A binder for this site has to cover nonpolar side chains on β-strands and loops while settling among the acidic, basic and polar groups around them, which are costly to take out of water. The site belongs to the putative phosphotransferase enzyme IIB component BB_0367 from Borreliaceae, and the design is a helical minibinder of 66 residues. All structures here are computer models, and every effect on binding is predicted from them rather than measured.

Target sequence: MADLEKINKIKVAEHIVECFGGIKNIKNIDKDLTRIKILVDSNSLVKRDDLTKNDNIIGTIKSNELTEVVINFEIIEDVYNKILYMMNEQKQ

Starting binder: SNLENITVPQLIRLMRRDLAKLKRELERAKREGKSKGAQQRIIDKARRVAAFYMRHMDRAAEIEAQ

Co-folded model of the target and the binder:
Amino acid sequence: MADLEKINKIKVAEHIVECFGGIKNIKNIDKDLTRIKILVDSNSLVKRDDLTKNDNIIGTIKSNELTEVVINFEIIEDVYNKILYMMNEQKQ
Amino acid sequence: SNLENITVPQLIRLMRRDLAKLKRELERAKREGKSKGAQQRIIDKARRVAAFYMRHMDRAAEIEAQ
């Protein structure tokens, strides 16, 4: 496995966090088979149209209270874990 | 059913369903040892499916705003 996959996953996680208004705007995340579900403090900071500018973001779904990000199926677990790590770093 | 009569919530449900199916198809392809090319074609199809549903959701939302 080439190390480029690890670098790509970090950039994808950073891209998502930036599009959601930064790590401090993210209240909670959860995931399922294909999606990362993100709850934010301020929806006005979410740049939904910018999310799909990264080729690893397959699509987005907005339902009333949540924005869901559909991630390249190969990397969704790694991207989720990286965002969770960034959230936990803020709480230190 | 006719896509012109479908609501945004129904489009969301179909998108979730179809993407879940493609993810399971990818996992099966991996278990069966299919080539990386075959696996990538599944991922590419998922991208096209998502784009299709997102365009229809945008269109439906524009009609409702008129």
């Amino acid at each position: 496995m080439a190390d480029l996959e690890k670098i790509n996953k970090i950039k994808v996680a950073e891209h998502i966090v930036e599009c959601f208004g930064g790590i401090k705007n993210i209240k909670n995340i959860d995931k399922d088979l294909t999606r990362i579900k993100i709850l934010v403090d301020s929806n006005s900071l979410v740049k939904r149209d910018d999310l799909t500018k990264n080729d690893n973001i397959i699509g987005t779904i907005k339902s009333n209270e949540l924005t869901e990000v559909v991630i390249n199926f190969e990397i969704i677990e790694d991207v989720y874990n990286k965002i969770l790590y960034m959230m936990n770093e803020q709480k230190q | 059913s006719n896509l012109e009569n479908i609501t945004v919530p129904q489009l969301i449900r179909l998108m979730r369903r179809d993407l879940a199916k493609l993810k399971r198809e990818l996992e099966r392809a991996k278990r069966e040892g299919k080539s990386k090319g075959a696996q990538q074609r599944i991922i590419d199809k998922a991208r096209r499916v998502a784009a299709f549903y997102m365009r229809h959701m945008d269109r439906a939302a524009e009609i409702e705003a008129q």

Two binder helices face the target. On helix 1, Ile12 rests against target Ile61, Arg16 lies near target Arg35, and Lys30 forms a salt bridge with target Glu74. Binder Leu22, Lys23 and Leu26 gather around target Phe73, joined by Ala46 from helix 2. That helix also sets Ile43 against target Glu74, hydrogen bonds Arg47 to the backbone of target Asp55, and lays Ala50 and Met54 over target Ile58 and Gly59. This design is the first incumbent, the best so far against which a mutant is judged.

In the Met15 to Leu mutant, predicted recognition of the target is poorer than in the incumbent. The methionine, on helix 1, only grazes target Ile61, and the leucine version cannot be placed reliably on the target. A flexible, unbranched chain may fit here more easily, but so light a contact explains little. Met15 stays.

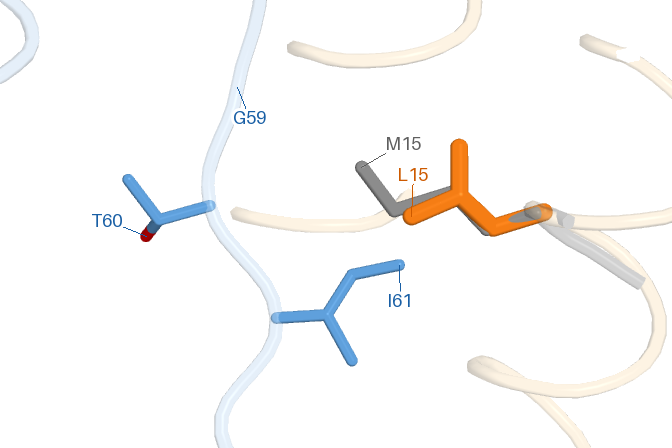
Binder Met15 to Leu, overlaid on the incumbent's pose near target Gly59, Thr60 and Ile61, with the old side chain gray, the new one orange and target residues blue. Dashes in these pictures mark polar contacts in a single prediction; a bond that most other predictions lack is treated as absent in the text.

Grafting Ile12 to Val onto the incumbent loosens its predicted grip on the target. Ile12, on helix 1, meets the target's strand residue Ile61, whereas the mutant has no dependable bound model. Valine is also branched but has one carbon fewer, so it may fall short of that nonpolar partner. Ile12 stays.

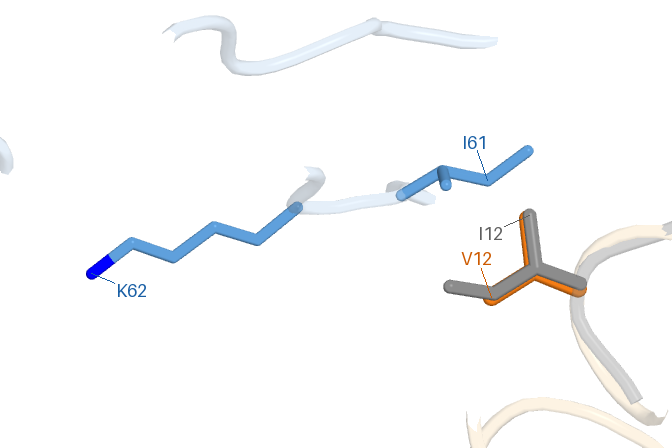
Binder Ile12 to Val, overlaid on the incumbent's pose beside target Ile61 and Lys62.

On helix 1, Lys23 to Gly in the binder weakens computed binding. The lysine lies against target Leu33 and Phe73, presumably using the hydrocarbon part of its side chain. Glycine removes that surface and tends to destabilize helices. Either could matter, since the mutant's position on the target is too uncertain to tell them apart.

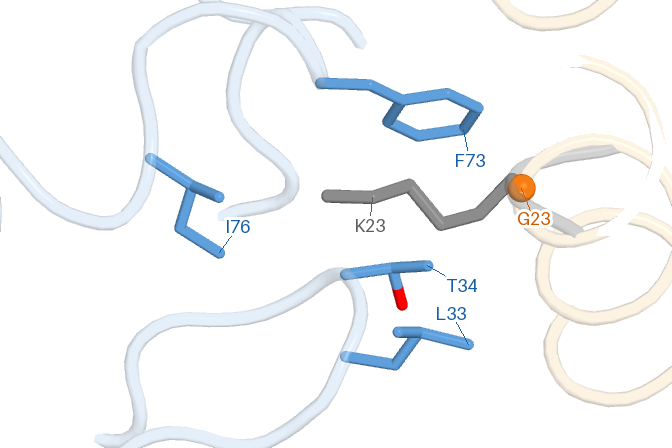
Binder Lys23 to Gly, overlaid on the incumbent's pose with target Leu33, Thr34, Phe73 and Ile76.

The Ala46 to Leu edit seems, by prediction, to hurt. Ala46 on helix 2 puts its methyl group against target Phe73, and with leucine no trustworthy arrangement of the complex emerges. The likely reading is that there is too little room beside the ring for a large side chain. The starting design remains the incumbent.

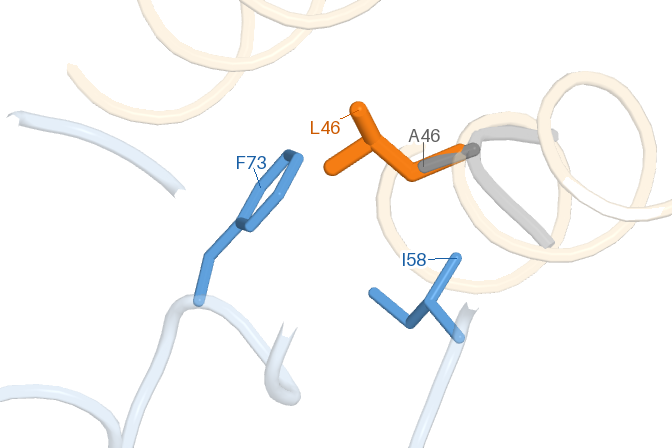
Binder Ala46 to Leu, overlaid on the incumbent's pose with target Ile58 and Phe73.

In the Arg16 to Glu mutant, predicted recognition is greatly improved over the incumbent. The arginine on helix 1 holds a positive charge close to target Arg35, and glutamate replaces that pairing with a salt bridge. It has a like-charged neighbor of its own in target Asp32, but the exchange appears well worth that cost. Elsewhere, binder Leu19 meets target Phe73 while binder Leu26 leaves it, and binder Ile43 gains a backbone hydrogen bond to target Asn72. This mutant becomes the incumbent.

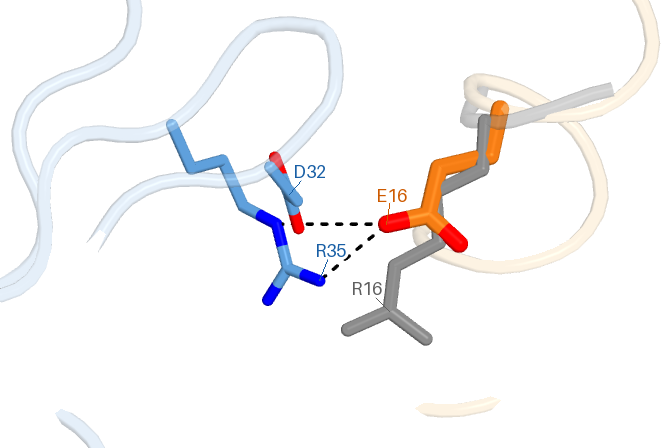
Binder Arg16 to Glu, with the earlier binder overlaid on the new pose near target Asp32 and Arg35.

Grafting Ala46 to Gly onto this incumbent sharply loosens its modelled grip. Alanine sits against target Phe73, which glycine hardly reaches. In this setting the methyl group may supply useful packing or steady helix 2, and the edit is not kept.

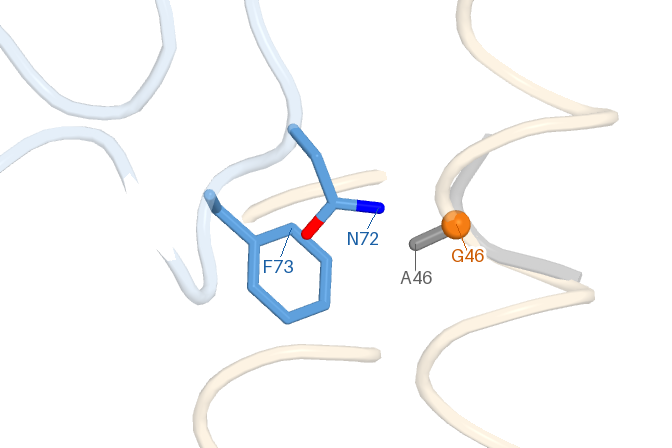
Binder Ala46 to Gly beside target Asn72 and Phe73.

On helix 1, Leu19 to Ala in the binder leaves predicted binding about as it is. Leucine touches target Thr34 and Phe73, while alanine touches target Leu33 instead. Binder Met15 picks up target Arg35 and Val70, and binder Leu26 returns to target Phe73, which may make up for the lost bulk. The incumbent is unchanged.

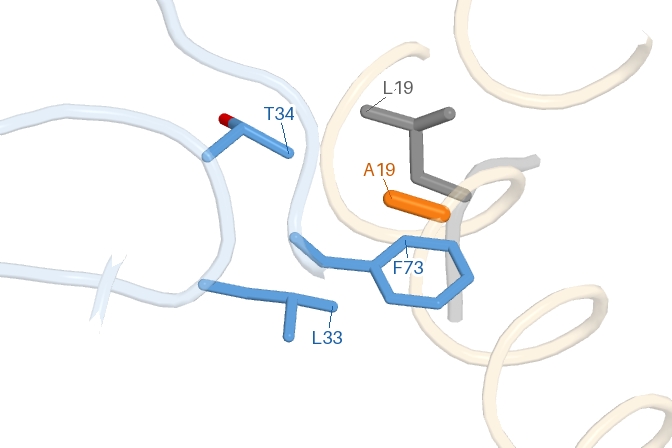
Binder Leu19 to Ala among target Leu33, Thr34 and Phe73.

The Ala50 to Ser edit is predicted to hurt badly. Both residues sit on helix 2 against target Ile58, but the mutant loses the backbone hydrogen bond from binder Ile43 to target Asn72, along with a contact between binder Met54 and target Thr60. A hydroxyl is probably unwelcome on this nonpolar patch, where even a little added size may shift the helix. Ala50 stays.

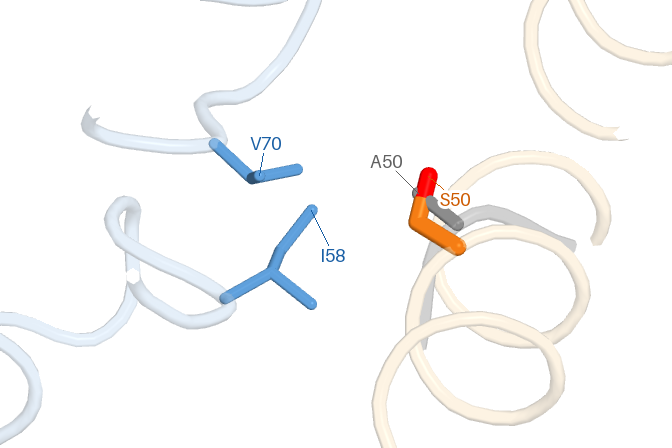
Binder Ala50 to Ser with target Ile58 and Val70.

In the mutant combining Gln40 to Asn and Ile43 to Lys, both on helix 2, computed recognition is poorer than in the incumbent. Gln40 brushes the target's N-terminal residues, and asparagine finds no lasting partner. Lys43 still lies against target Glu74 and adds a salt bridge to it, but lacks the backbone hydrogen bond to target Asn72. Binder Leu22 also leaves target Phe73, while binder Met15 and Leu26 reach target Val70 and Glu74, respectively. Neither edit can be blamed alone, and both are dropped despite the new salt bridge.

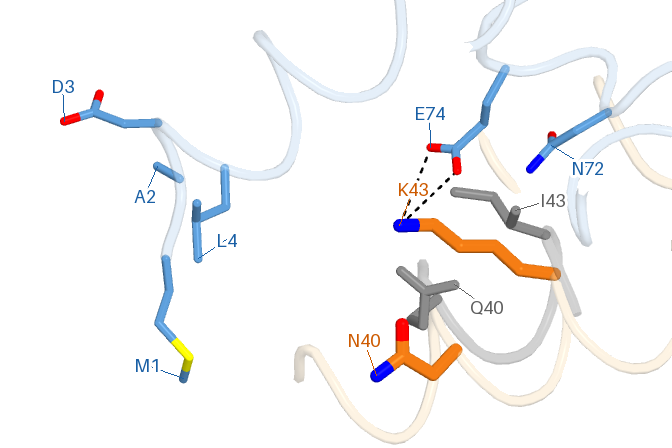
Binder Gln40 to Asn and Ile43 to Lys, with target Met1 through Leu4, Asn72 and Glu74.

Putting Glu16 to Gly into the incumbent greatly loosens its predicted grip. Glycine makes no stable contact, so the salt bridge to target Arg35 disappears, and the hydrogen bond from binder Ile43 to target Asn72 goes too. This suggests that glutamate contributes more than the mere absence of arginine, although glycine may also weaken the helix. Glu16 stays.

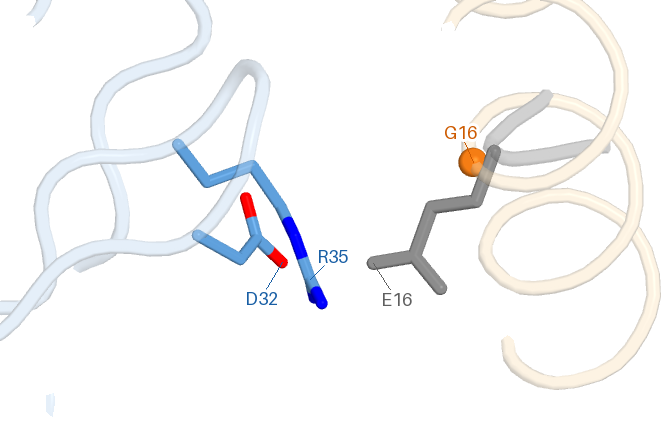
Binder Glu16 to Gly near target Asp32 and Arg35.

On helix 1, Lys23 to Trp in the binder severely weakens expected binding. Lysine fits against target Leu33 and Phe73, but the tryptophan mutant yields no convincing bound structure. Since glycine also fares poorly, the position seems to suit a long, slender chain better than either a gap or a rigid double ring.

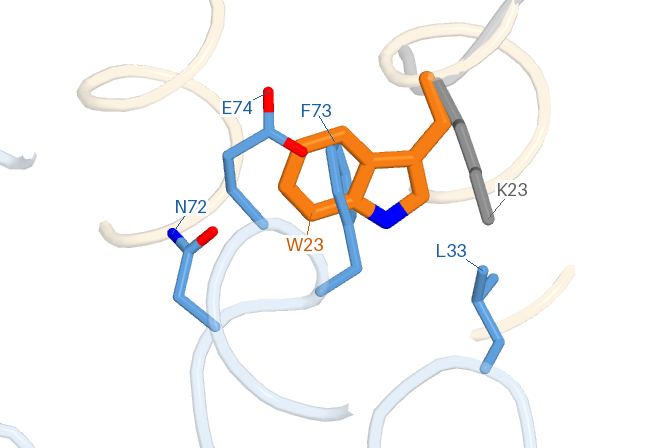
Binder Lys23 to Trp, overlaid on the incumbent's pose with target Leu33, Asn72, Phe73 and Glu74.

The paired edits Leu19 to Ala and Met57 to Ile seem to help predicted binding. Position 19 again trades target Thr34 and Phe73 for Leu33, and Ile57 on helix 2 covers target Ile61 as methionine does. Binder Glu16 now touches and hydrogen bonds to target Thr34, binder Met15 gains target Val70, and binder Met54 loses target Thr60. Because Ala19 alone is about neutral, the gain appears to need Ile57, either by itself or in concert with the alanine. Both edits pass into the new incumbent.

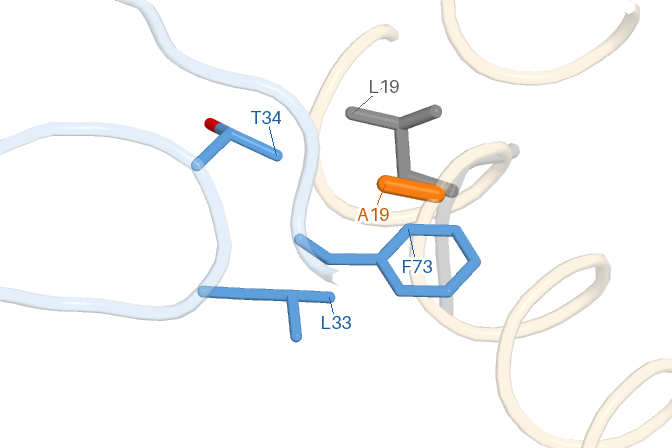
Binder Leu19 to Ala in the double mutant, with target Leu33, Thr34 and Phe73.

In the Gln40 to His mutant, predicted recognition is about equal to that of the incumbent. The glutamine has no persistent target contact in this design, and histidine only skims target Asp3. This part of helix 2 seems peripheral, and Gln40 stays.

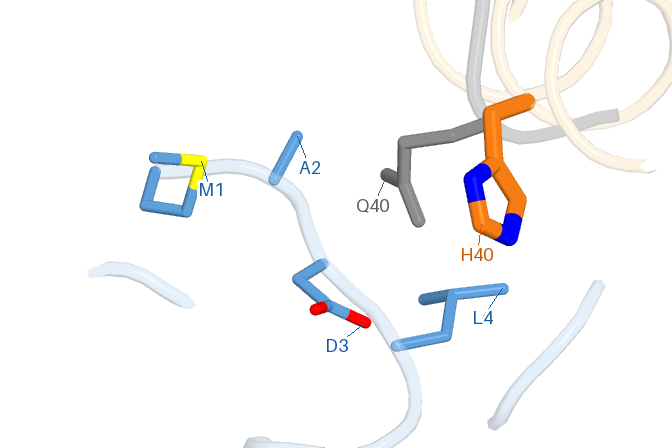
Binder Gln40 to His near target Met1, Ala2, Asp3 and Leu4.

Grafting Ala46 to Gly onto the present incumbent improves its computed grip. Alanine's packing against target Phe73 gives way to faint contact with that ring and target Asn72. On helix 1, Met15 gains target Thr34 and Arg35, and Glu16 adds a hydrogen bond to the backbone of target Leu33, while binder Ala19 and Lys23 let go of that leucine. The same edit is strongly unfavorable before Ala19 and Ile57 are present, so with them the binder may be free to settle differently against the target loop. Gly46 is carried forward.

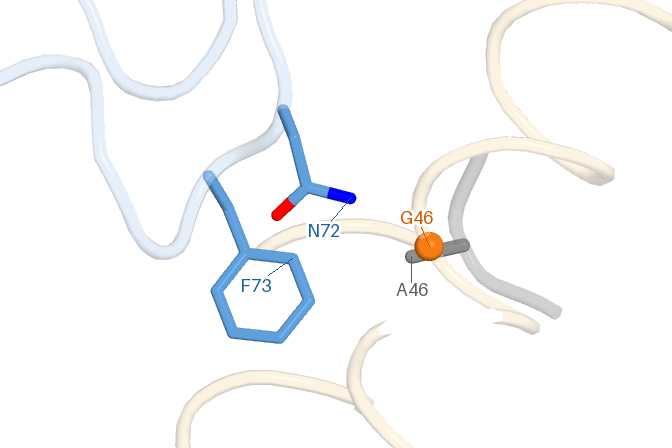
Binder Ala46 to Gly, with target Asn72 and Phe73 alongside.

On helix 2, Ala51 to Gln in the binder leaves modelled binding essentially as it is. Alanine scarcely reaches target Ile58, and glutamine lies against it. The added contact brings no evident benefit, perhaps because a polar amide is an indifferent partner for isoleucine. Ala51 stays.

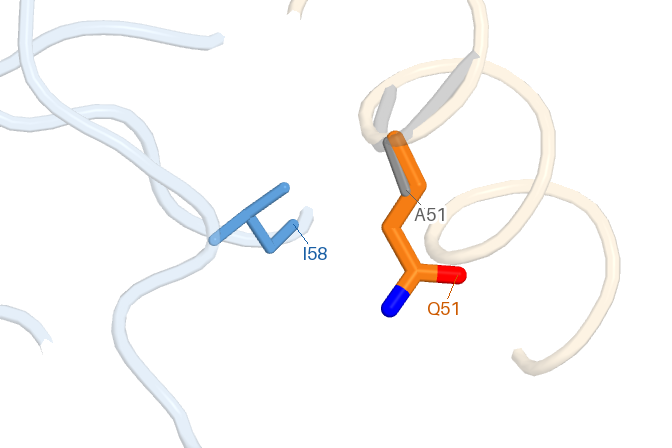
Binder Ala51 to Gln beside target Ile58.

The Ala50 to Trp edit seems, in the models, to hurt a great deal. Alanine touches only target Ile58, whereas tryptophan also reaches target Thr34, Val70 and Phe73 and hydrogen bonds to the backbone of target Ile71. However, binder Met15, Glu16 and Arg47 lose their packing with target Arg35, Leu33 and Ile58, respectively. The ring probably acts as a wedge, making its own contacts at the expense of the wider fit. As with serine, the result favors keeping a small nonpolar residue.

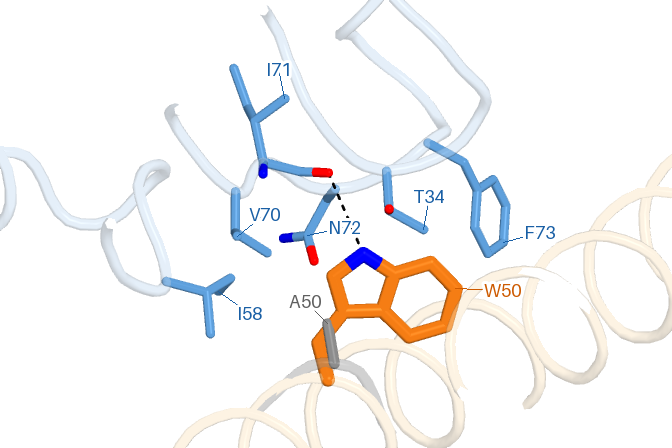
Binder Ala50 to Trp among target Thr34, Ile58, Val70, Ile71, Asn72 and Phe73.

In the Asp58 to Leu mutant, expected recognition roughly matches the incumbent's. Either side chain on helix 2 makes only glancing contact with target Thr60, which may be why exchanging a charge for a hydrocarbon matters so little. Asp58 stays.

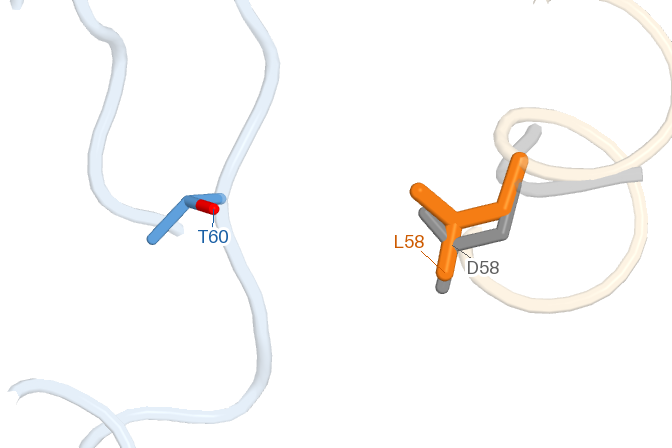
Binder Asp58 to Leu near target Thr60.

Grafting Leu22 to Phe onto the incumbent loosens its predicted grip. Both side chains reach from helix 1 to target Phe73, but the mutant loses the hydrogen bond between binder Glu16 and target Thr34. The larger ring may nudge the helix out of position, and Leu22 is retained.

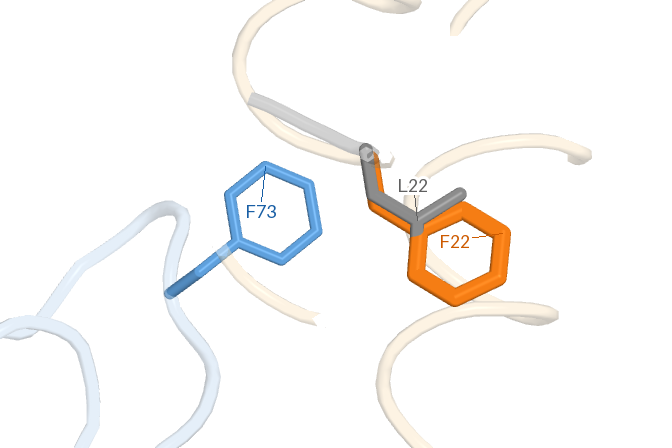
Binder Leu22 to Phe beside target Phe73.

The best design overall carries Arg16 to Glu, Leu19 to Ala, Ala46 to Gly and Met57 to Ile. Its predicted binding is far better than that of the start, and its interface is modelled with confidence.

Final binder: SNLENITVPQLIRLMERDAAKLKRELERAKREGKSKGAQQRIIDKGRRVAAFYMRHIDRAAEIEAQ

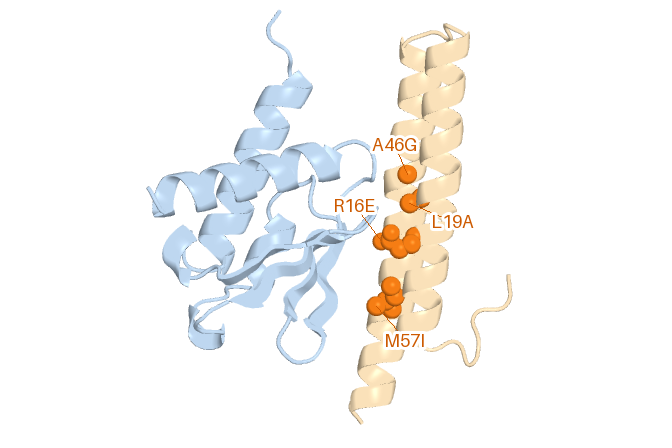
The whole final complex, with the target pale blue, the binder pale orange and side chains that differ from the start as orange spheres.

For this target, the predictions favor above all a glutamate at binder position 16, where it pairs with target Arg35 and hydrogen bonds to the target loop at Leu33 and Thr34. They also favor nonpolar cover for the strands, with binder Ile12, Met54 and Ile57 on target Ile61, binder Met15 and Met54 on target Val70, and a small Ala50 on target Ile58. Around target Phe73 they favor the aliphatic chains of binder Leu22, Lys23 and Leu26, with a very small residue at position 46, alanine or glycine depending on the rest of the design. Binder Ile43 and Arg47 add hydrogen bonds to target Asn72 and Asp55, while positions 40, 51 and 58 are indifferent to the single edits tried.

The predictions disfavor arginine or glycine at binder position 16, serine at 50, glycine at 23, valine at 12 and leucine at 15. They also disfavor extra bulk at 22, 23, 46 and 50, even where the larger side chain touches more of the target.